Scientist: A phenylalanine on a target loop, ringed by light chain side chains, marks this site. The target is an MbtH domain protein from Xanthomonadales, and the binder is an antibody Fv.

Target: MVDVVEFLSSGDHPVELSRYASAGELQSRIERGYVLVKFTDTRGGTELGVRLDKSRCAIDGADFDKAAGRVRLLGTLTLDFVDVECEVDIDVASLAGQGRIRVLDAAAATHH

Starting Fv: VH: DVQLQESGPSLVKPSQTLSLTCSVTGDPFMINALSWIRKFPGNRLEYMGYVYNGGSEGYNPSLKSRISITRDTSKNQYYLDLNSVTTEDTATYYCANNDGDYWGQGTLVTVSA VL: DIVLTQSPATLSVTPGNSVSLSCRASQSISSRLHWYQQKSHESPRLLIKYASTLESGIPSRFSGSGSGTDFTLSINSVETEDFGMYFCQQSSSSLYTFGGGTKLEIK

Computed backbone of the complex, before any changes:
């Protein structure tokens, strides 16, 4: 079995925001401070609930009314005991992009 | 916050299938993966398996031929099915977040003729 | 499977004294070792994750140490509410395993 935290913390991975039907719905979820992000290159996909840090998100490059531009979203979650940061760069028209996680506790990140 | 609760029969006969439900209330997005754990008489804990929200699952090899863990995201429910039970399957069954931070109350299931 | 061996099986202590509980893994699990408390008629409660990180809301008299194969849970100045079962659990593989437990009881 592959360690999901180790896999997703190594480089960039394709992501989709598959729970949202529109850019408007995405905008509403960003405003509420939570987004669901699906990493699509694990078996069956891995969908993660990310608690956004709004001060570290960049949404100025998006027009949610026209479904255009890009957003960069950053937040945190716990995955299989590991506290992680999740960062995604999303094309607003397709609701897809690239993402990665980073382990927040250096002791928890030790893998030998 | 999130709360988990197990439900199902407390008595099952040998050779039958044990079926349990874990209901999630509160903020279901706090659960990325749900696991089932059982505690035998004598305080031994056994991790039975898990299912991720994407549907990826894994099972304890000792149970692999008899166990199924599934989910219904529209109902925020997770299910345990354990086939062909014997008296050795008598235990308290728990559902838990796979991060170990949220557990159901547990439900005692007795397997007896 | 990764086997976790807890010792002692039972530990009798007078409230106010300090104790240490041992968990030994059959192979290196780095720091991927977690500690739970389970009191009578309750569900397990996560105390410590990653060998030494105290969970929110857990009293500071609990602490953990170790890495690799040998791990210790310490309780400084045991209180009456601390009596019960203590389990270690590893997450080094997706098949989690638990130790056999240590019962902490009043002397």
């Amino acid at each position: 079995m592959v360690d999901v935290v180790e896999f997703l913390s190594s480089g960039d991975h394709p992501v989709e925001l598959s729970r949202y039907a529109s850019a408007g719905e995405l905008q509403s979820r960003i405003e509420r401070g939570y987004v669901l992000v699906k990493f699509t290159d694990t078996r069956g996909g891995t969908e993660l609930g990310v608690r956004l840090d709004k001060s570290r998100c960049a949404i100025d490059g998006a027009d949610f009314d026209k479904a255009a531009g890009r957003v960069r979203l950053l937040g945190t979650l716990t995955l299989d005991f590991v506290d992680v940061e999740c960062e995604v760069d999303i094309d607003v028209a397709s609701l897809a992009g690239q993402g990665r996680i980073r382990v927040l506790d250096a002791a928890a990140a030790t893998h030998h | 916050d999130v709360q988990l609760q197990e439900s199902g029969p407390s008595l099952v006969k040998p050779s039958q299938t044990l079926s349990l439900t874990c209901s999630v209330t509160g903020d279901p997005f706090m659960i990325n993966a749900l696991s089932w754990i059982r505690k035998f008489p004598g305080n031994r804990l056994e991790y039975m398996g898990y299912v991720y929200n994407g549907g990826s699952e894994g099972y304890n090899p000792s149970l692999k031929s008899r166990i199924s863990i599934t989910r219904d995201t529209s109902k925020n429910q997770y299910y345990l099915d354990l086939n062909s039970v014997t008296t050795e399957d008598t235990a308290t069954y728990y559902c838990a977040n796979n991060d170990g931070d949220y557990w159901g109350q547990g439900t005692l299931v007795t397997v007896s003729a | 499977d990764i086997v976790l061996t807890q010792s002692p099986a039972t530990l009798s202590v007078t409230p106010g004294n300090s104790v240490s509980l041992s968990c030994r893994a059959s192979q290196s699990i780095s720091s991927r070792l977690h500690w739970y408390q389970q009191k009578s008629h309750e569900s397990p409660r996560l105390l410590i994750k990653y060998a030494s990180t105290l969970e929110s809301g857990i009293p500071s008299r609990f602490s953990g140490s170790g890495s690799g194969t040998d791990f210790t849970l310490s309780i400084n100045s045991v209180e009456t509410e601390d009596f019960g079962m203590y389990f270690c659990q590893q997450s080094s593989s997706s098949l989690y395993t638990f130790g056999g437990g240590t019962k902490l009881e009043i002397k």

Colleague: That is F81. Numbering is sequential along each chain; binder residues are called heavy or light, and the rest are the target's. Every structure and binding effect here comes from computation, not measurement.

Scientist: Heavy D99, in CDR-H3, packs on T78 and hydrogen bonds to the backbone of D80 and F81, despite D80's like charge nearby. What does heavy D99Y do to affinity?

Colleague: It reduces predicted affinity sharply, and no reliable pose emerges. A bulky ring probably cannot reproduce those backbone bonds.

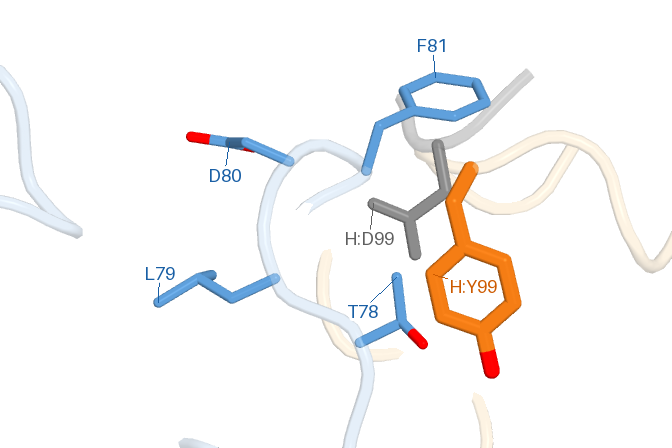
Heavy D99Y beside T78, D80 and F81, with the old side chain gray, the new one orange and target residues blue. Each close-up shows one of several predicted models, with close polar atoms joined by dashes; the text goes by what most predictions agree on, which may be fewer bonds.

Scientist: With heavy D99E, which keeps the charge at that loop, is binding tightened or loosened?

Colleague: Loosened, by the look of the prediction, and the pose is again uncertain. One extra carbon may misplace the carboxylate.

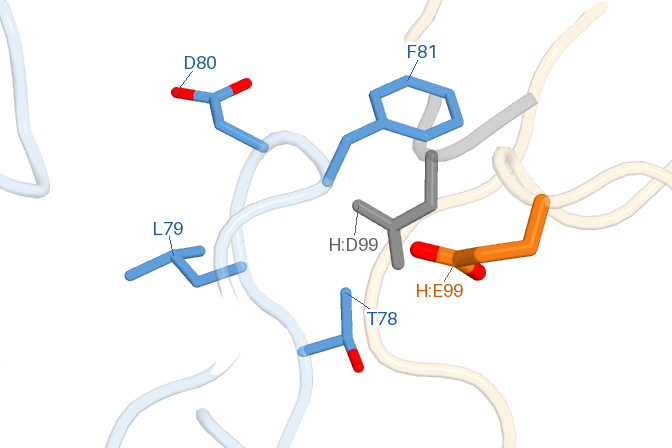
Heavy D99E beside T78, D80 and F81.

Scientist: Light Y50, in CDR-L2, rests against F81, V82 and A108. Does light Y50F strengthen the hold?

Colleague: No, predicted binding stays roughly where it was. Phenylalanine touches the same residues, so the hydroxyl seems dispensable. The starting Fv remains our template.

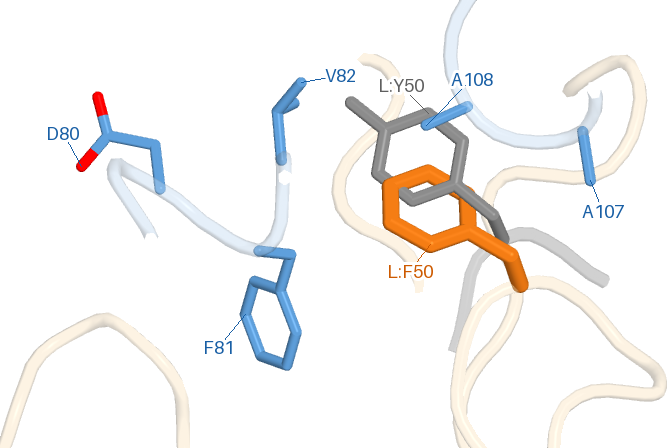
Light Y50F near F81, V82 and A108.

Scientist: Heavy F29, in CDR-H1, packs on L36. What does heavy F29Y do together with light Y50N, which replaces that ring beside F81?

Colleague: The pair raises predicted affinity and becomes the template. Heavy Y29 keeps L36 and hydrogen bonds to target R29. Light N50 trades packing for a hydrogen bond to the F81 backbone, while light R32 loses its salt bridge to D3. Either new bond might help.

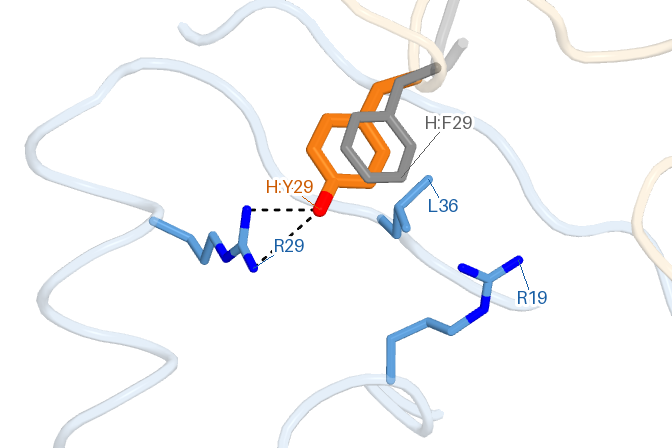
Heavy F29Y with target R19, R29 and L36.

Scientist: Heavy Y52, in CDR-H2, touches V4 and hydrogen bonds to D80. With heavy Y52H, plus heavy Y29D at the L36 and R29 contact, is binding tighter or looser?

Colleague: Looser, in the model. Histidine keeps the tyrosine's contacts, whereas heavy D29 leaves L36 and R29 for Y34. I suspect the lost ring at heavy 29, but both positions change together.

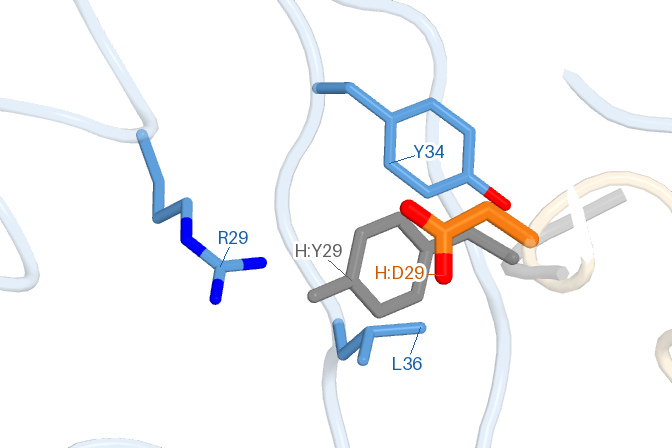
Heavy Y29D with target R29, Y34 and L36.

Scientist: Does reverting with heavy Y29F, removing the hydroxyl that reaches target R29, strengthen binding?

Colleague: No, computed binding is about level, and the template keeps tyrosine. Phenylalanine settles against Y34, G49 and R51. The R29 bond therefore looks optional, which points to light N50 as the source of the earlier gain.

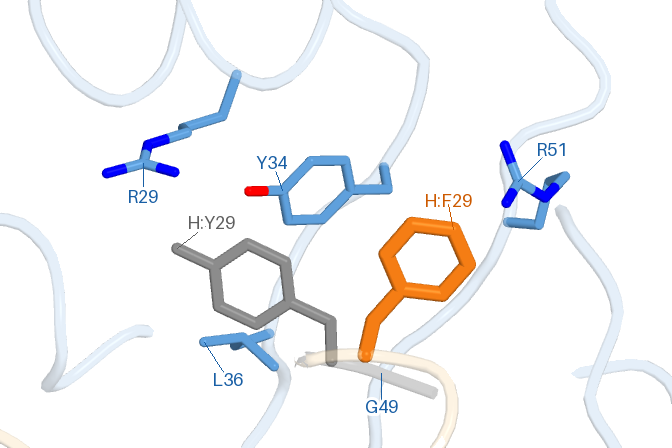
Heavy Y29F with target R29, Y34, L36, G49 and R51.

Scientist: Heavy N53 only grazes E47, and light H34 packs on F81. What do heavy N53K and light H34M do to affinity?

Colleague: Predicted affinity falls steeply. The lysine lies against E47 without a salt bridge. Methionine still touches F81, but light L46 no longer does. The pocket may be disturbed, though either mutation could be responsible.

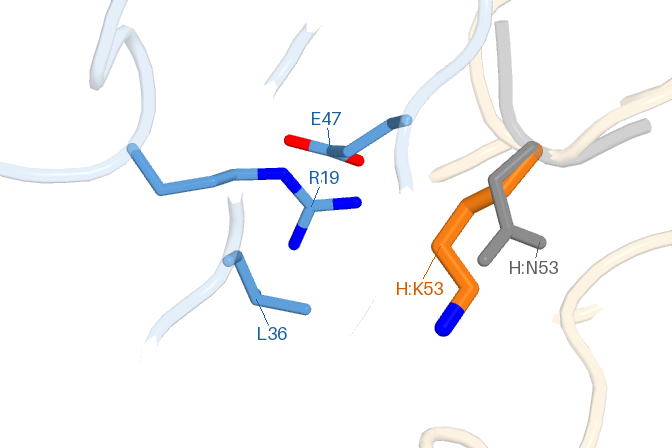
Heavy N53K with R19, L36 and E47.

Scientist: Light S91, in CDR-L3, also lines that pocket around F81. Does light S91W tighten or loosen things?

Colleague: It is predicted to loosen them greatly, leaving no trustworthy pose. Tryptophan probably fills space that F81 needs.

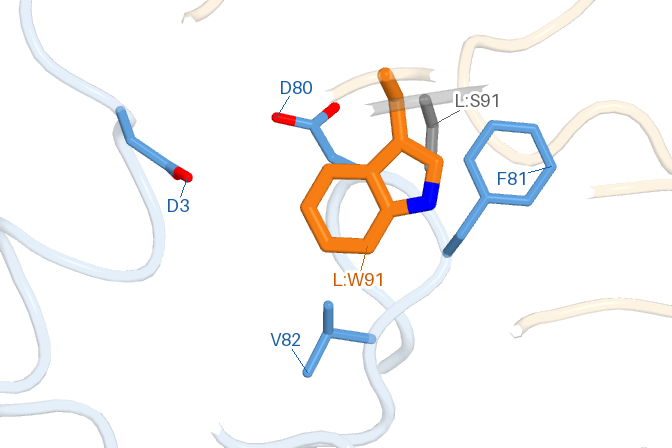
Light S91W near D80, F81 and V82.

Scientist: Heavy M30 brushes Y34 and R51, and heavy G54 brushes G44, G45 and E47. Do heavy M30I and heavy G54L strengthen the hold?

Colleague: Yes, they strengthen modelled binding, and both enter the template. Isoleucine hardly meets Y34, but leucine packs on K38, G45, T46 and E47. Even charged residues offer nonpolar carbons to lean on, so leucine is the likelier contributor, though it is not tested alone.

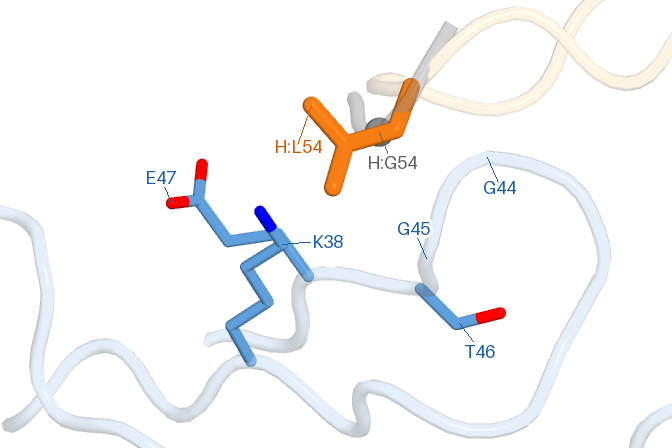
Heavy G54L with K38, G45, T46 and E47.

Scientist: Heavy D99 bonds to the loop backbone, and light Y96 packs on F81. What happens with heavy D99P and light Y96N?

Colleague: Expected affinity drops heavily, with no dependable pose. Proline lacks the carboxylate and asparagine removes an aromatic wall beside F81; either could be costly.

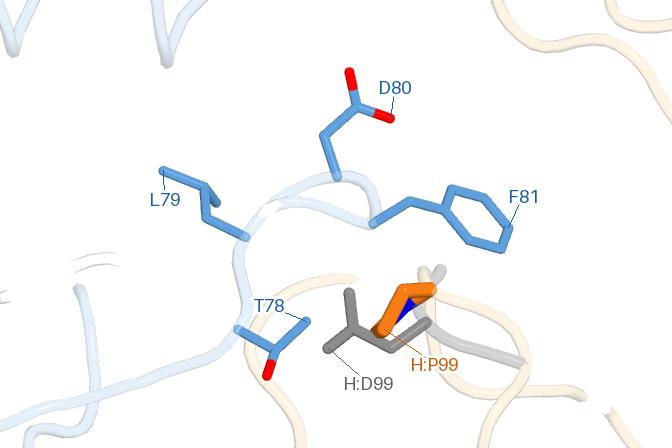
Heavy D99P beside T78, D80 and F81.

Scientist: Heavy L54 covers K38 and G45 through E47. With heavy L54T, is binding tightened or loosened?

Colleague: Much loosened, the prediction says. Threonine hydrogen bonds to the G44 and G45 backbone but stops packing on K38 and E47, and heavy Y29 loses R29 and L36. The polar bonds apparently cannot replace leucine's broader coverage.

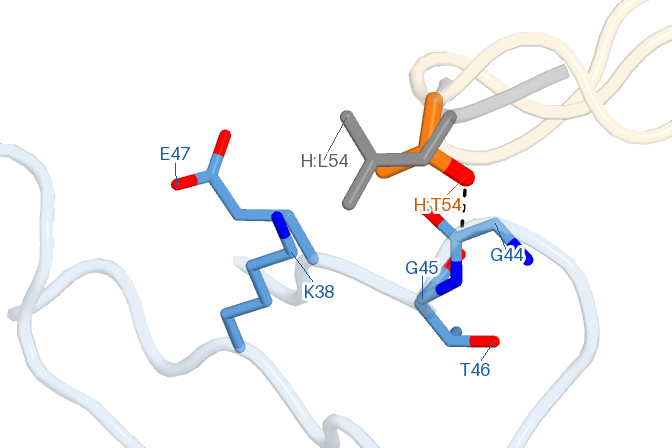
Heavy L54T with K38, G44, G45, T46 and E47.

Scientist: Does light Y96F, keeping the ring that touches F81, strengthen binding?

Colleague: No, predicted binding gets weaker. The ring still meets F81, and light R32 even regains its salt bridge to D3, so the contacts don't explain the loss.

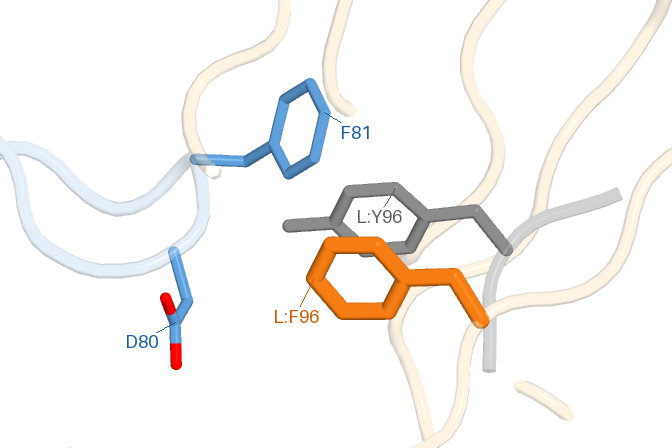
Light Y96F beside D80 and F81.

Scientist: Heavy Y29 reaches target R29 and L36, and heavy L54 spans the patch from K38 to E47. What do heavy Y29A and heavy L54S do?

Colleague: They cut computed affinity severely. Alanine touches only Y34, and serine only G45, with a bond to its backbone. Both shrink the contact surface, and their shares can't be separated.

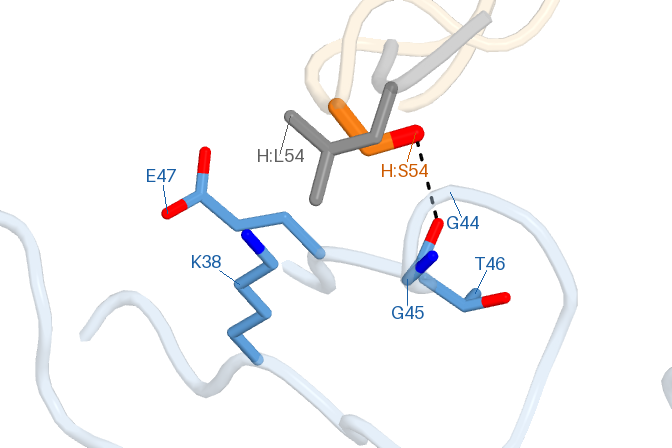
Heavy L54S with K38, G45, T46 and E47.

Scientist: With heavy L54K, a long side chain on that same patch, is binding tighter or looser?

Colleague: Looser, as modelled. Lysine merely skims R19 and G44 through E47, forming no salt bridge. Length alone seems insufficient without leucine's nonpolar branching.

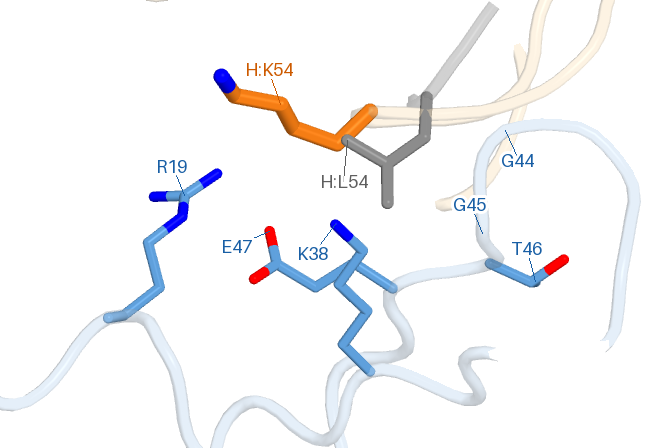
Heavy L54K with R19, K38, G45 and E47.

Scientist: Does heavy Y29N, at the R29 and L36 contact, strengthen the hold when paired with light Y96F beside F81?

Colleague: No, predicted binding gets far weaker. The pose shifts: heavy N29 moves to Y34, light F96 touches D80 as well as F81, and heavy L54 loses K38, G45 and T46. Light Y96F alone costs less, so losing the heavy 29 ring probably adds to the damage.

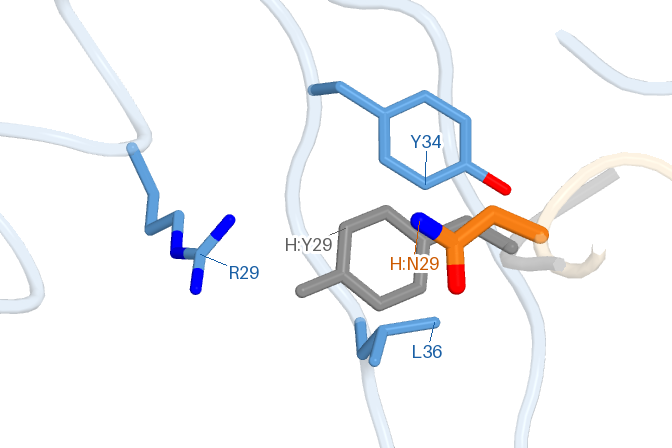
Heavy Y29N with target R29, Y34 and L36.

Scientist: Heavy P28, in CDR-H1, has no lasting contact with the target. What does heavy P28S do to affinity?

Colleague: It raises predicted affinity and joins the template. Serine makes no steady contact either, but heavy Y29 trades R29 and L36 for G49, and heavy N32 hydrogen bonds to the T78 backbone. Removing proline's constraint may let the loop settle better.

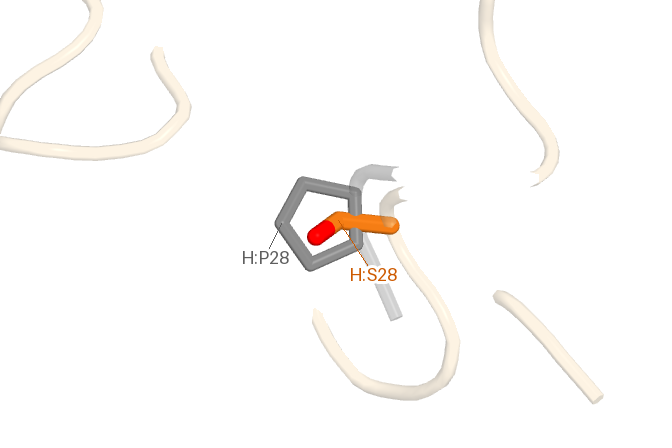
Heavy P28S, with no target residue close enough to draw.

Scientist: Which variant is best overall?

Colleague: That one, carrying heavy P28S, F29Y, M30I and G54L with light Y50N. It is predicted to bind far better than the start, with a confidently modelled interface.

Final Fv: VH: DVQLQESGPSLVKPSQTLSLTCSVTGDSYIINALSWIRKFPGNRLEYMGYVYNLGSEGYNPSLKSRISITRDTSKNQYYLDLNSVTTEDTATYYCANNDGDYWGQGTLVTVSA VL: DIVLTQSPATLSVTPGNSVSLSCRASQSISSRLHWYQQKSHESPRLLIKNASTLESGIPSRFSGSGSGTDFTLSINSVETEDFGMYFCQQSSSSLYTFGGGTKLEIK

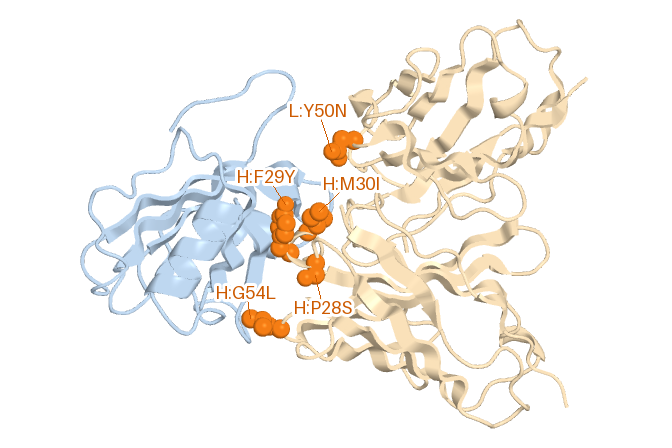
The final complex, with the target pale blue, the binder pale orange and side chains that differ from the start as orange spheres.

Scientist: So what does this target want from a binder?

Colleague: The predictions favor enclosing F81 with light H34, L46, Q89, S91 and Y96, keeping light 91 small and light 96 a tyrosine. They favor short polar side chains against that loop's backbone: aspartate at heavy 99 and asparagine at light 50. Around this core, heavy Y52 and N98 bond to D80, heavy N32 to the G49 and T78 backbone, and light K49 pairs with D83.

Further out, they favor an aromatic ring at heavy 29, leucine at heavy 54 and serine over proline at heavy 28. They argue against replacing heavy D99, even with glutamate, crowding F81, or exchanging the packing at heavy 29 and 54 for small or charged side chains.